A nanobody against a transcriptional regulator from Enterobacteriaceae

The starting design was a 120-residue nanobody that sat against a transcriptional regulator from Enterobacteriaceae, using two of its binding loops, CDR2 and CDR3. Nothing here was measured: every structure and every outcome came from computational prediction.

Target sequence, possibly one domain of the protein: MTLTQIHALLAVLEYGGFTEASKRLYMTQSAVSQAISALEDELGVDILIRERRKEIEITAAGSRIVRHLRAIQRDVNAVKEIAEQEKTNPTRTLRIGCFPSACACILPRCDSLF

Starting nanobody: QVQLVETGGGLVQAGGSLRLSCAASGNISRINSMGWFRQAPGKQRELVAAILRRIIRLYADSVKGRFTISRDNTKGSVYLQMNSLKPEDTAVYYCAASVDDDLDYDIDYWGRGTQVTVSS

Residues are numbered sequentially along each chain, with no antibody numbering scheme.

CDR2 lay along a short target strand and the loop leading into it. Binder Arg57 made backbone hydrogen bonds with target Ile56 and Ile58, as neighbouring strands in a sheet do, and a salt bridge with target Glu55. Binder Ile56, Leu58 and Tyr59 packed around this pairing, while binder Arg53 reached Glu14 on a target helix. CDR3 faced another helix, where binder Asp101 and Asp102 paired with target Arg70 and Arg67, binder Asp104 hydrogen-bonded to Ser63, and binder Tyr105 rested on Arg67.

Each variant was made from the working design, the best so far, and compared with it. Mutations always refer to the binder.

1. Asp102Tyr replaced the CDR3 aspartate that formed a salt bridge with target Arg67. Predicted affinity fell, and the starting design was kept. The variant could not be placed reliably on the target, so the tyrosine's contacts were unknown. In these surroundings, giving up a charged partner for Arg67 may have cost more than the ring could return.

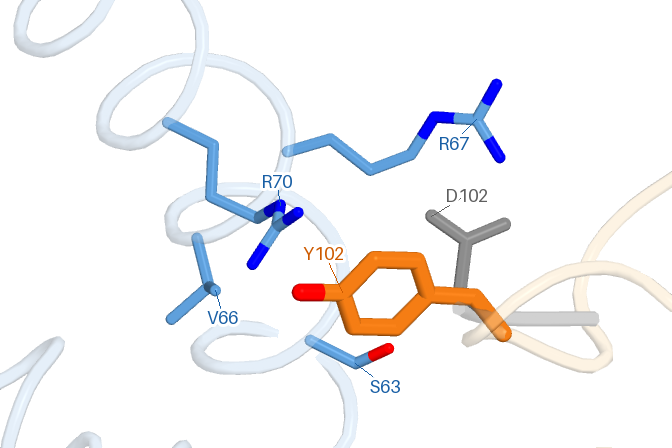
Asp102Tyr near target Ser63, Val66, Arg67 and Arg70, with the old side chain in gray, the new one in orange and target residues in blue. These views use one predicted model apiece and draw its polar contacts as dashes; the text follows the consensus of the predictions, so the two can differ.

2. Arg53Pro removed a CDR2 arginine that paired with target Glu14 but also lay close to the like charge of target Arg70. The mutation was predicted to be deleterious and was dropped. No dependable binding arrangement emerged. Proline carries no charge and restricts the backbone, which may have been awkward while this position was engaged with the target.

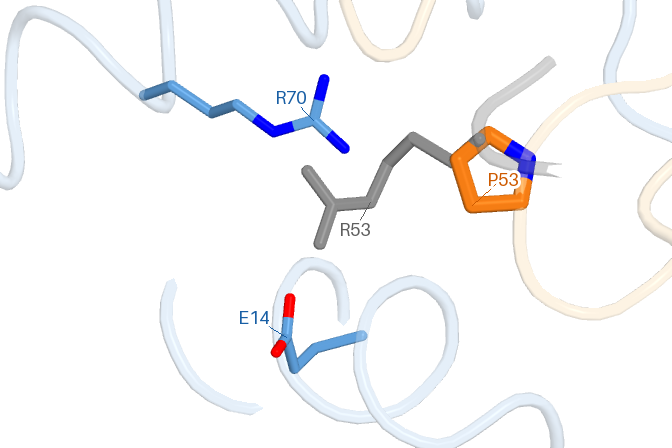
Arg53Pro beside target Glu14 and Arg70.

3. Ile107Val shortened a CDR3 residue that had no lasting contact with the target. The variant ranked about the same and was not adopted. Its placement was uncertain, but little effect is unsurprising when one methyl group is removed outside the interface.

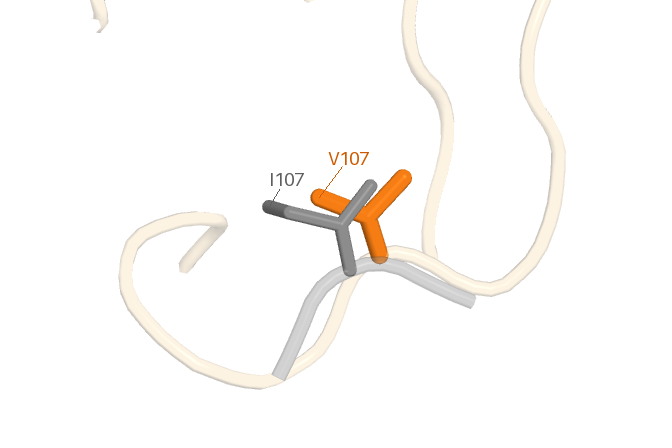
Ile107Val, with no target residue near enough to be drawn.

4. Tyr59Asn exchanged the CDR2 ring lying against target Glu57 for a small, uncharged amide. This was predicted to be neutral, and tyrosine stayed. The model did not settle on a pose, though the outcome suggested that the ring was not essential at this stage.

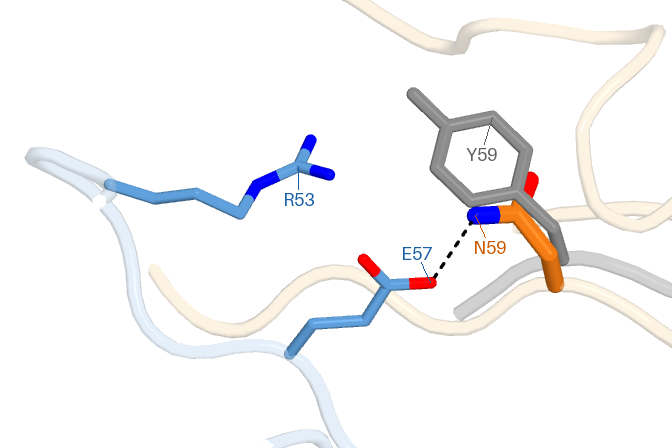
Tyr59Asn with target Arg53 and Glu57.

5. Tyr59Asp put an acid in place of the same ring next to target Glu57. The variant ranked worse and was set aside, again without a trustworthy pose. Aspartate and asparagine are nearly the same size, so their different outcomes pointed to charge: a carboxylate here would probably be repelled by Glu57.

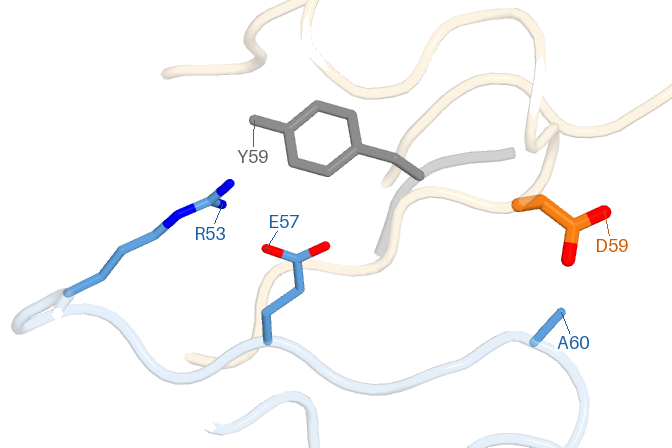
Tyr59Asp laid onto the working design's pose, with target Arg53, Glu57 and Ala60.

6. Arg53Asn substituted an amide for the arginine between target Glu14 and Arg70. Predicted affinity was essentially unchanged, and so the working design remained. The asparagine only grazed target Leu13, Glu14 and Arg70, and the salt bridge from binder Asp102 to target Arg67 also disappeared. Relief from the repulsion with Arg70 may have offset these losses, which would make the original arginine a mixed blessing.

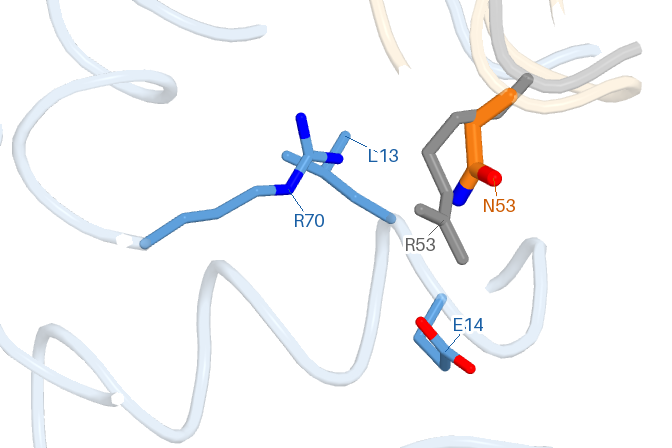
Arg53Asn among target Leu13, Glu14 and Arg70.

7. Ile56Val trimmed the CDR2 residue nestled against target Leu13, Ile56 and Ile58. It was expected neither to help nor to hurt, and was not carried forward. Valine reached the same residues, so this hydrophobic patch seemed content with either branched side chain.

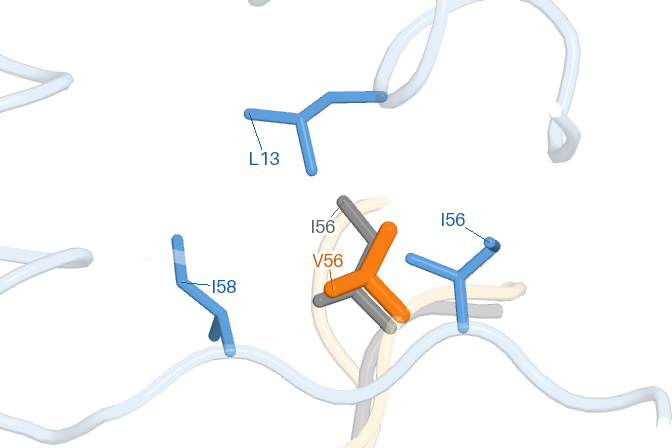
Ile56Val against target Leu13, Ile56 and Ile58.

8. Leu58Gly stripped away the CDR2 side chain that covered target Ile58, Thr59 and Ala60. Predicted affinity decreased, and leucine was retained. The complex was too uncertain to read contacts from. Glycine would leave a hydrophobic surface uncovered and loosen the backbone right beside the strand pairing, and either could explain the result.

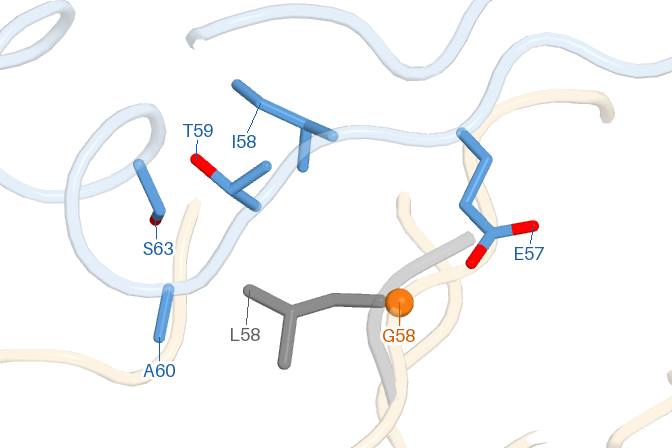
Leu58Gly laid onto the working design's pose, with target Glu57, Ile58, Thr59, Ala60 and Ser63.

9. Ile56Tyr/Tyr59Lys/Asp104Tyr/Tyr105Trp altered both loops. In CDR2, Ile56 had occupied the patch around target Leu13, and Tyr59 had touched target Glu57. In CDR3, Asp104 had hydrogen-bonded to target Ser63, and Tyr105 had leaned on target Arg67. The combination was expected to hurt and was discarded. It had no well-defined position on the target. Three of the new side chains were bulkier, making crowding plausible, but no single mutation could be blamed.

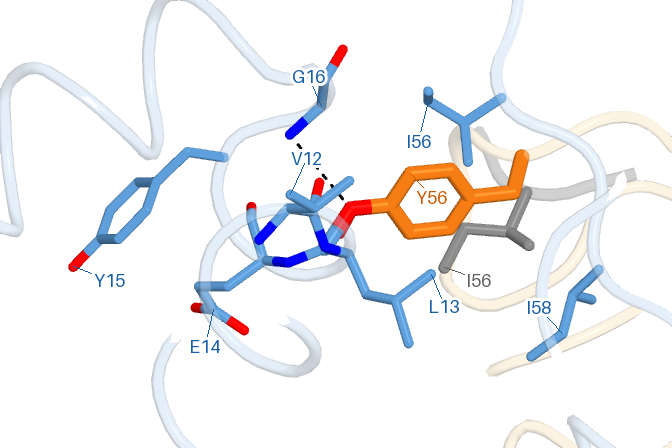
Ile56Tyr, one of this variant's mutations, with target residues Val12 through Gly16, Ile56 and Ile58.

10. Ile55Val shortened a CDR2 residue that only brushed target Leu13, Gly16 and Ile56. The variant ranked worse, leaving the starting design in place. The model offered no reliable pose, and such faint original contacts did not explain the decline.

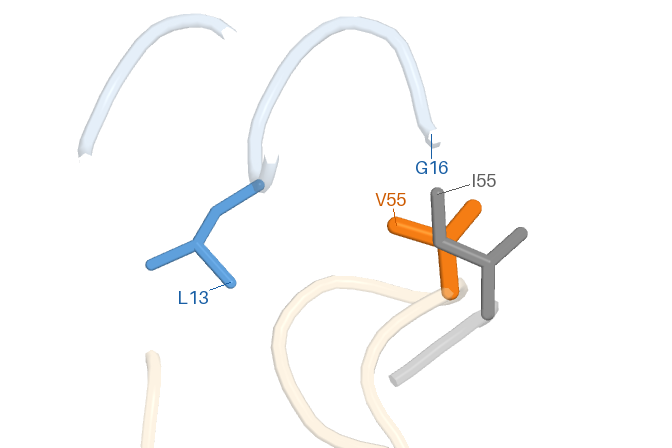
Ile55Val near target Leu13 and Gly16.

11. Ile55Asn/Leu58Val/Asp101Glu/Asp102Tyr changed two residues in each loop. Ile55 had skimmed the Leu13 region of the target, Leu58 had covered target Ile58, Thr59 and Ala60, and the two aspartates had paired with target Arg70 and Arg67. Predicted affinity rose, and this variant became the working design. Asn55 lightly touched target Glu55 and Ile56, Val58 packed against target Ile58, Ala60 and Ser63, and Glu101 kept the bridge to Arg70. Tyr102 lay across target Val66, Arg67 and Arg70, a reasonable setting for a ring, since arginine offers a flat face and a hydrocarbon stem.

The charge pairs also rearranged. Binder Asp100 and Asp104 now bridged to target Arg67, and binder Arg54 took over target Glu14 from binder Arg53. Asp102Tyr had been deleterious in the prediction when made alone, so it may have been accommodated here because other acids served Arg67. The gain could be credited only to the set as a whole.

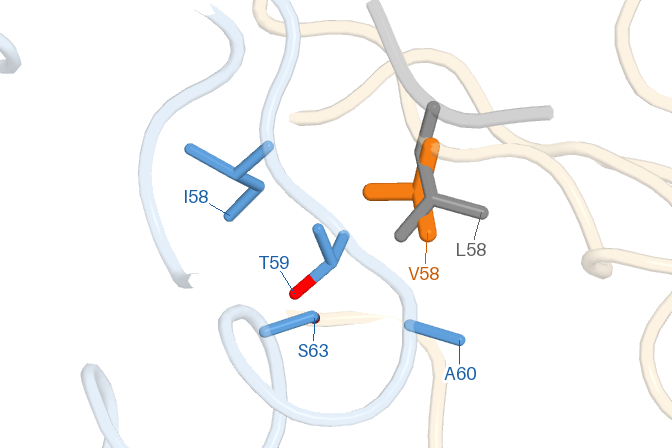
Leu58Val, one of this variant's mutations, with target Ile58, Thr59, Ala60 and Ser63.

12. Val58His placed a polar ring where the new valine met target Ile58, Ala60 and Ser63. Predicted affinity fell sharply, so valine stayed. No convincing complex was obtained. Histidine was probably too broad and polar for the space. Together with the glycine variant, this suggested a need for a medium-sized aliphatic side chain.

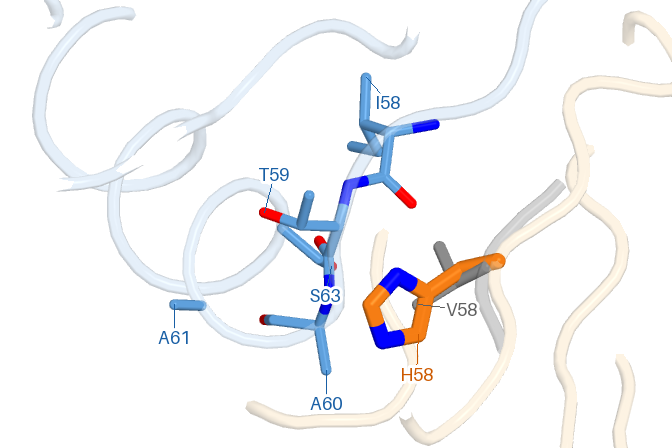
Val58His laid onto the working design's pose, with target Ile58, Thr59, Ala60, Ala61 and Ser63.

13. Asp106Trp introduced a large aromatic group at a CDR3 position with no steady hold on the target. It was predicted to be strongly deleterious and was rejected. The variant's placement was unresolved, and no lost contact accounted for the drop. Tryptophan might have distorted the loop that presented the acids to target Arg67.

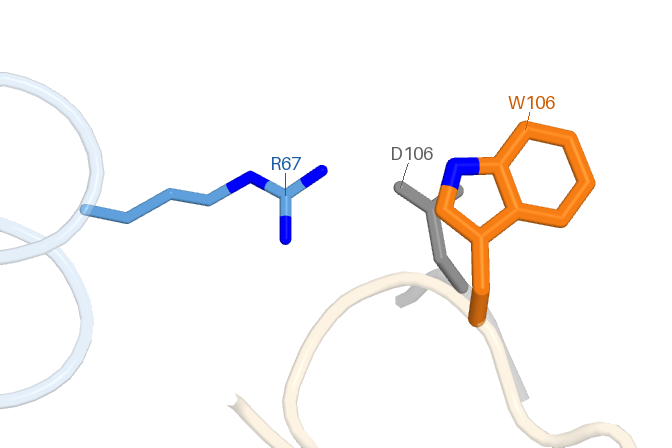
Asp106Trp with target Arg67.

14. Arg53Thr/Ile56Leu/Tyr105Ala/Asp106Gly again spanned both loops. Arg53 and Asp106 had no persistent target partners in the working design, Ile56 packed against target Leu13 and Ile58, and Tyr105 just reached target Arg67 and His68. This variant ranked worse and was not kept. Thr53 and Gly106 remained without steady contacts. Leu56 met target Ile56 and Ile58 but no longer Leu13, while Ala105 packed on target Arg67 and binder Asp104 gained contact with target Arg64. Binder Arg57 lost its backbone hydrogen bond to target Ile56, and binder Asp100 lost its bridge to Arg67. Those losses may explain the outcome, though they could not be traced to one mutation.

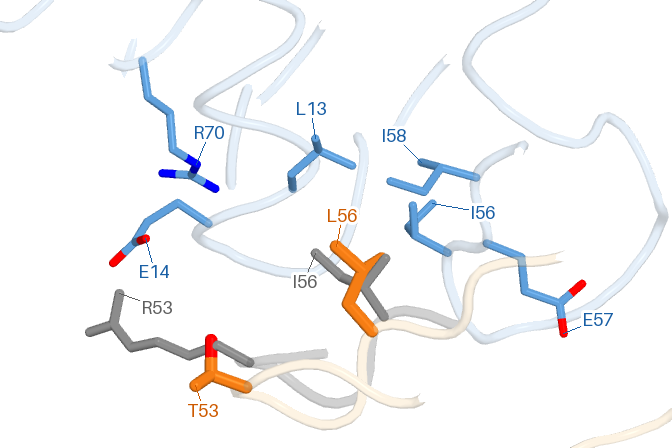
Ile56Leu and Arg53Thr with target Leu13, Glu14, Ile56, Glu57, Ile58 and Arg70.

15. Val99Tyr enlarged a CDR3 residue that made no regular contact with the target. The mutation was predicted to be beneficial and joined the working design. Tyrosine made no regular contact either, so the interface gave no direct explanation. It may have supported the neighbouring stretch of loop from within the nanobody.

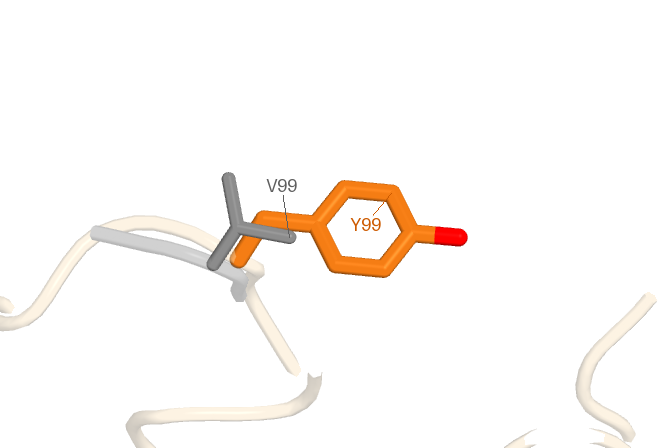
Val99Tyr, with no target residue close enough to appear.

16. Asp100Glu lengthened one of the CDR3 acids paired with target Arg67. Predicted affinity decreased, and aspartate was kept. The glutamate found no stable partner on the target. The charge was identical, so the extra methylene probably carried the carboxylate out of position or left it too mobile.

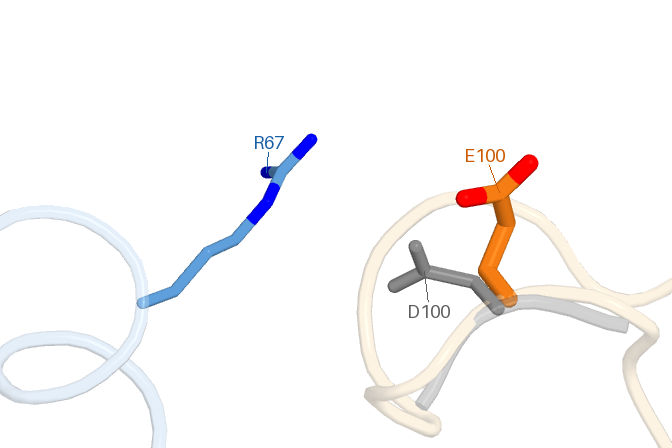
Asp100Glu beside target Arg67.

17. Arg53Pro was made again, now in a design where this CDR2 arginine had no steady target contact. Predicted affinity increased, and the variant became the working design. Proline did not engage the target either. With binder Arg54 serving target Glu14, position 53 was presumably free to change, and proline may have steadied the loop or removed an unhelpful positive charge. The same mutation had ranked worse in the starting design, showing how much a predicted effect can depend on its surroundings.

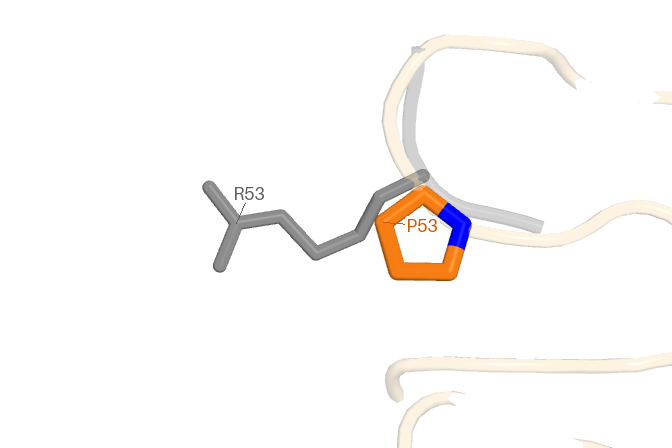
Arg53Pro, with no target residue within drawing range.

18. Arg54Phe/Asp100Trp/Tyr102Gln/Asp104Glu replaced the CDR2 partner of target Glu14, both CDR3 acids bridging to target Arg67, and the ring that packed on target Val66 and Arg67 and hydrogen-bonded to Arg70. The variant ranked far worse and was discarded. It could not be positioned with confidence. Removing two charges and the ring while lengthening the other acid probably disrupted both loops' contacts, but the individual costs could not be separated.

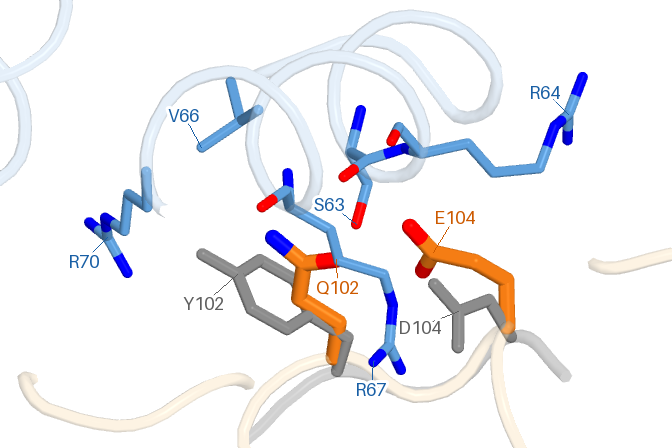
Tyr102Gln and Asp104Glu laid onto the working design's pose, with target Ser63, Arg64, Val66, Arg67 and Arg70.

The best design overall was variant 17, carrying Arg53Pro/Ile55Asn/Leu58Val/Val99Tyr/Asp101Glu/Asp102Tyr. Its predicted affinity was far higher than that of the starting design, although confidence in the modelled interface was only moderate.

Final nanobody: QVQLVETGGGLVQAGGSLRLSCAASGNISRINSMGWFRQAPGKQRELVAAILPRNIRVYADSVKGRFTISRDNTKGSVYLQMNSLKPEDTAVYYCAASYDEYLDYDIDYWGRGTQVTVSS

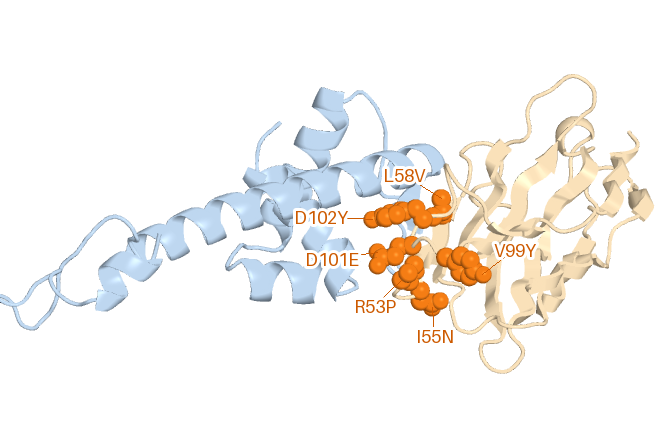
The whole final complex, with the target in pale blue, the binder in pale orange and the side chains that differ from the start as orange spheres.

Along the target's strand, the predictions favored a CDR2 that paired backbone to backbone. In the final model, binder Arg57 hydrogen-bonded in this way to target Ile56 and Ile58, and binder Tyr59 to target Ile58 and Ala60. The side chains that suited this region were compact and hydrophobic: isoleucine or valine at binder position 56 for target Leu13 and Ile58, and valine or leucine at 58 for target Ile58 and Ala60. Binder Arg54 and Arg57 supplied positive charges for target Glu14 and Glu55. At the margin, framework Leu47 touched target Ala60, while framework Lys64 and CDR2 Tyr59 touched target Ile49.

On the arginine-bearing helix, the predictions favored acids of suitable reach around an aromatic ring. Binder Asp100 and Asp104 served target Arg67, with Tyr105 packed alongside, Glu101 served target Arg70, and Tyr102 covered target Val66 and Arg67. Away from direct contact, they favored tyrosine at binder position 99, and proline at 53 once Arg54 held Glu14.

The predictions argued against glycine or histidine at binder position 58, an acid at 59, valine at 55, the longer acid at 100 and tryptophan at 106. They also disfavored giving up a charged partner of target Glu14 or Arg67 for proline or an aromatic ring unless another binder residue took its place.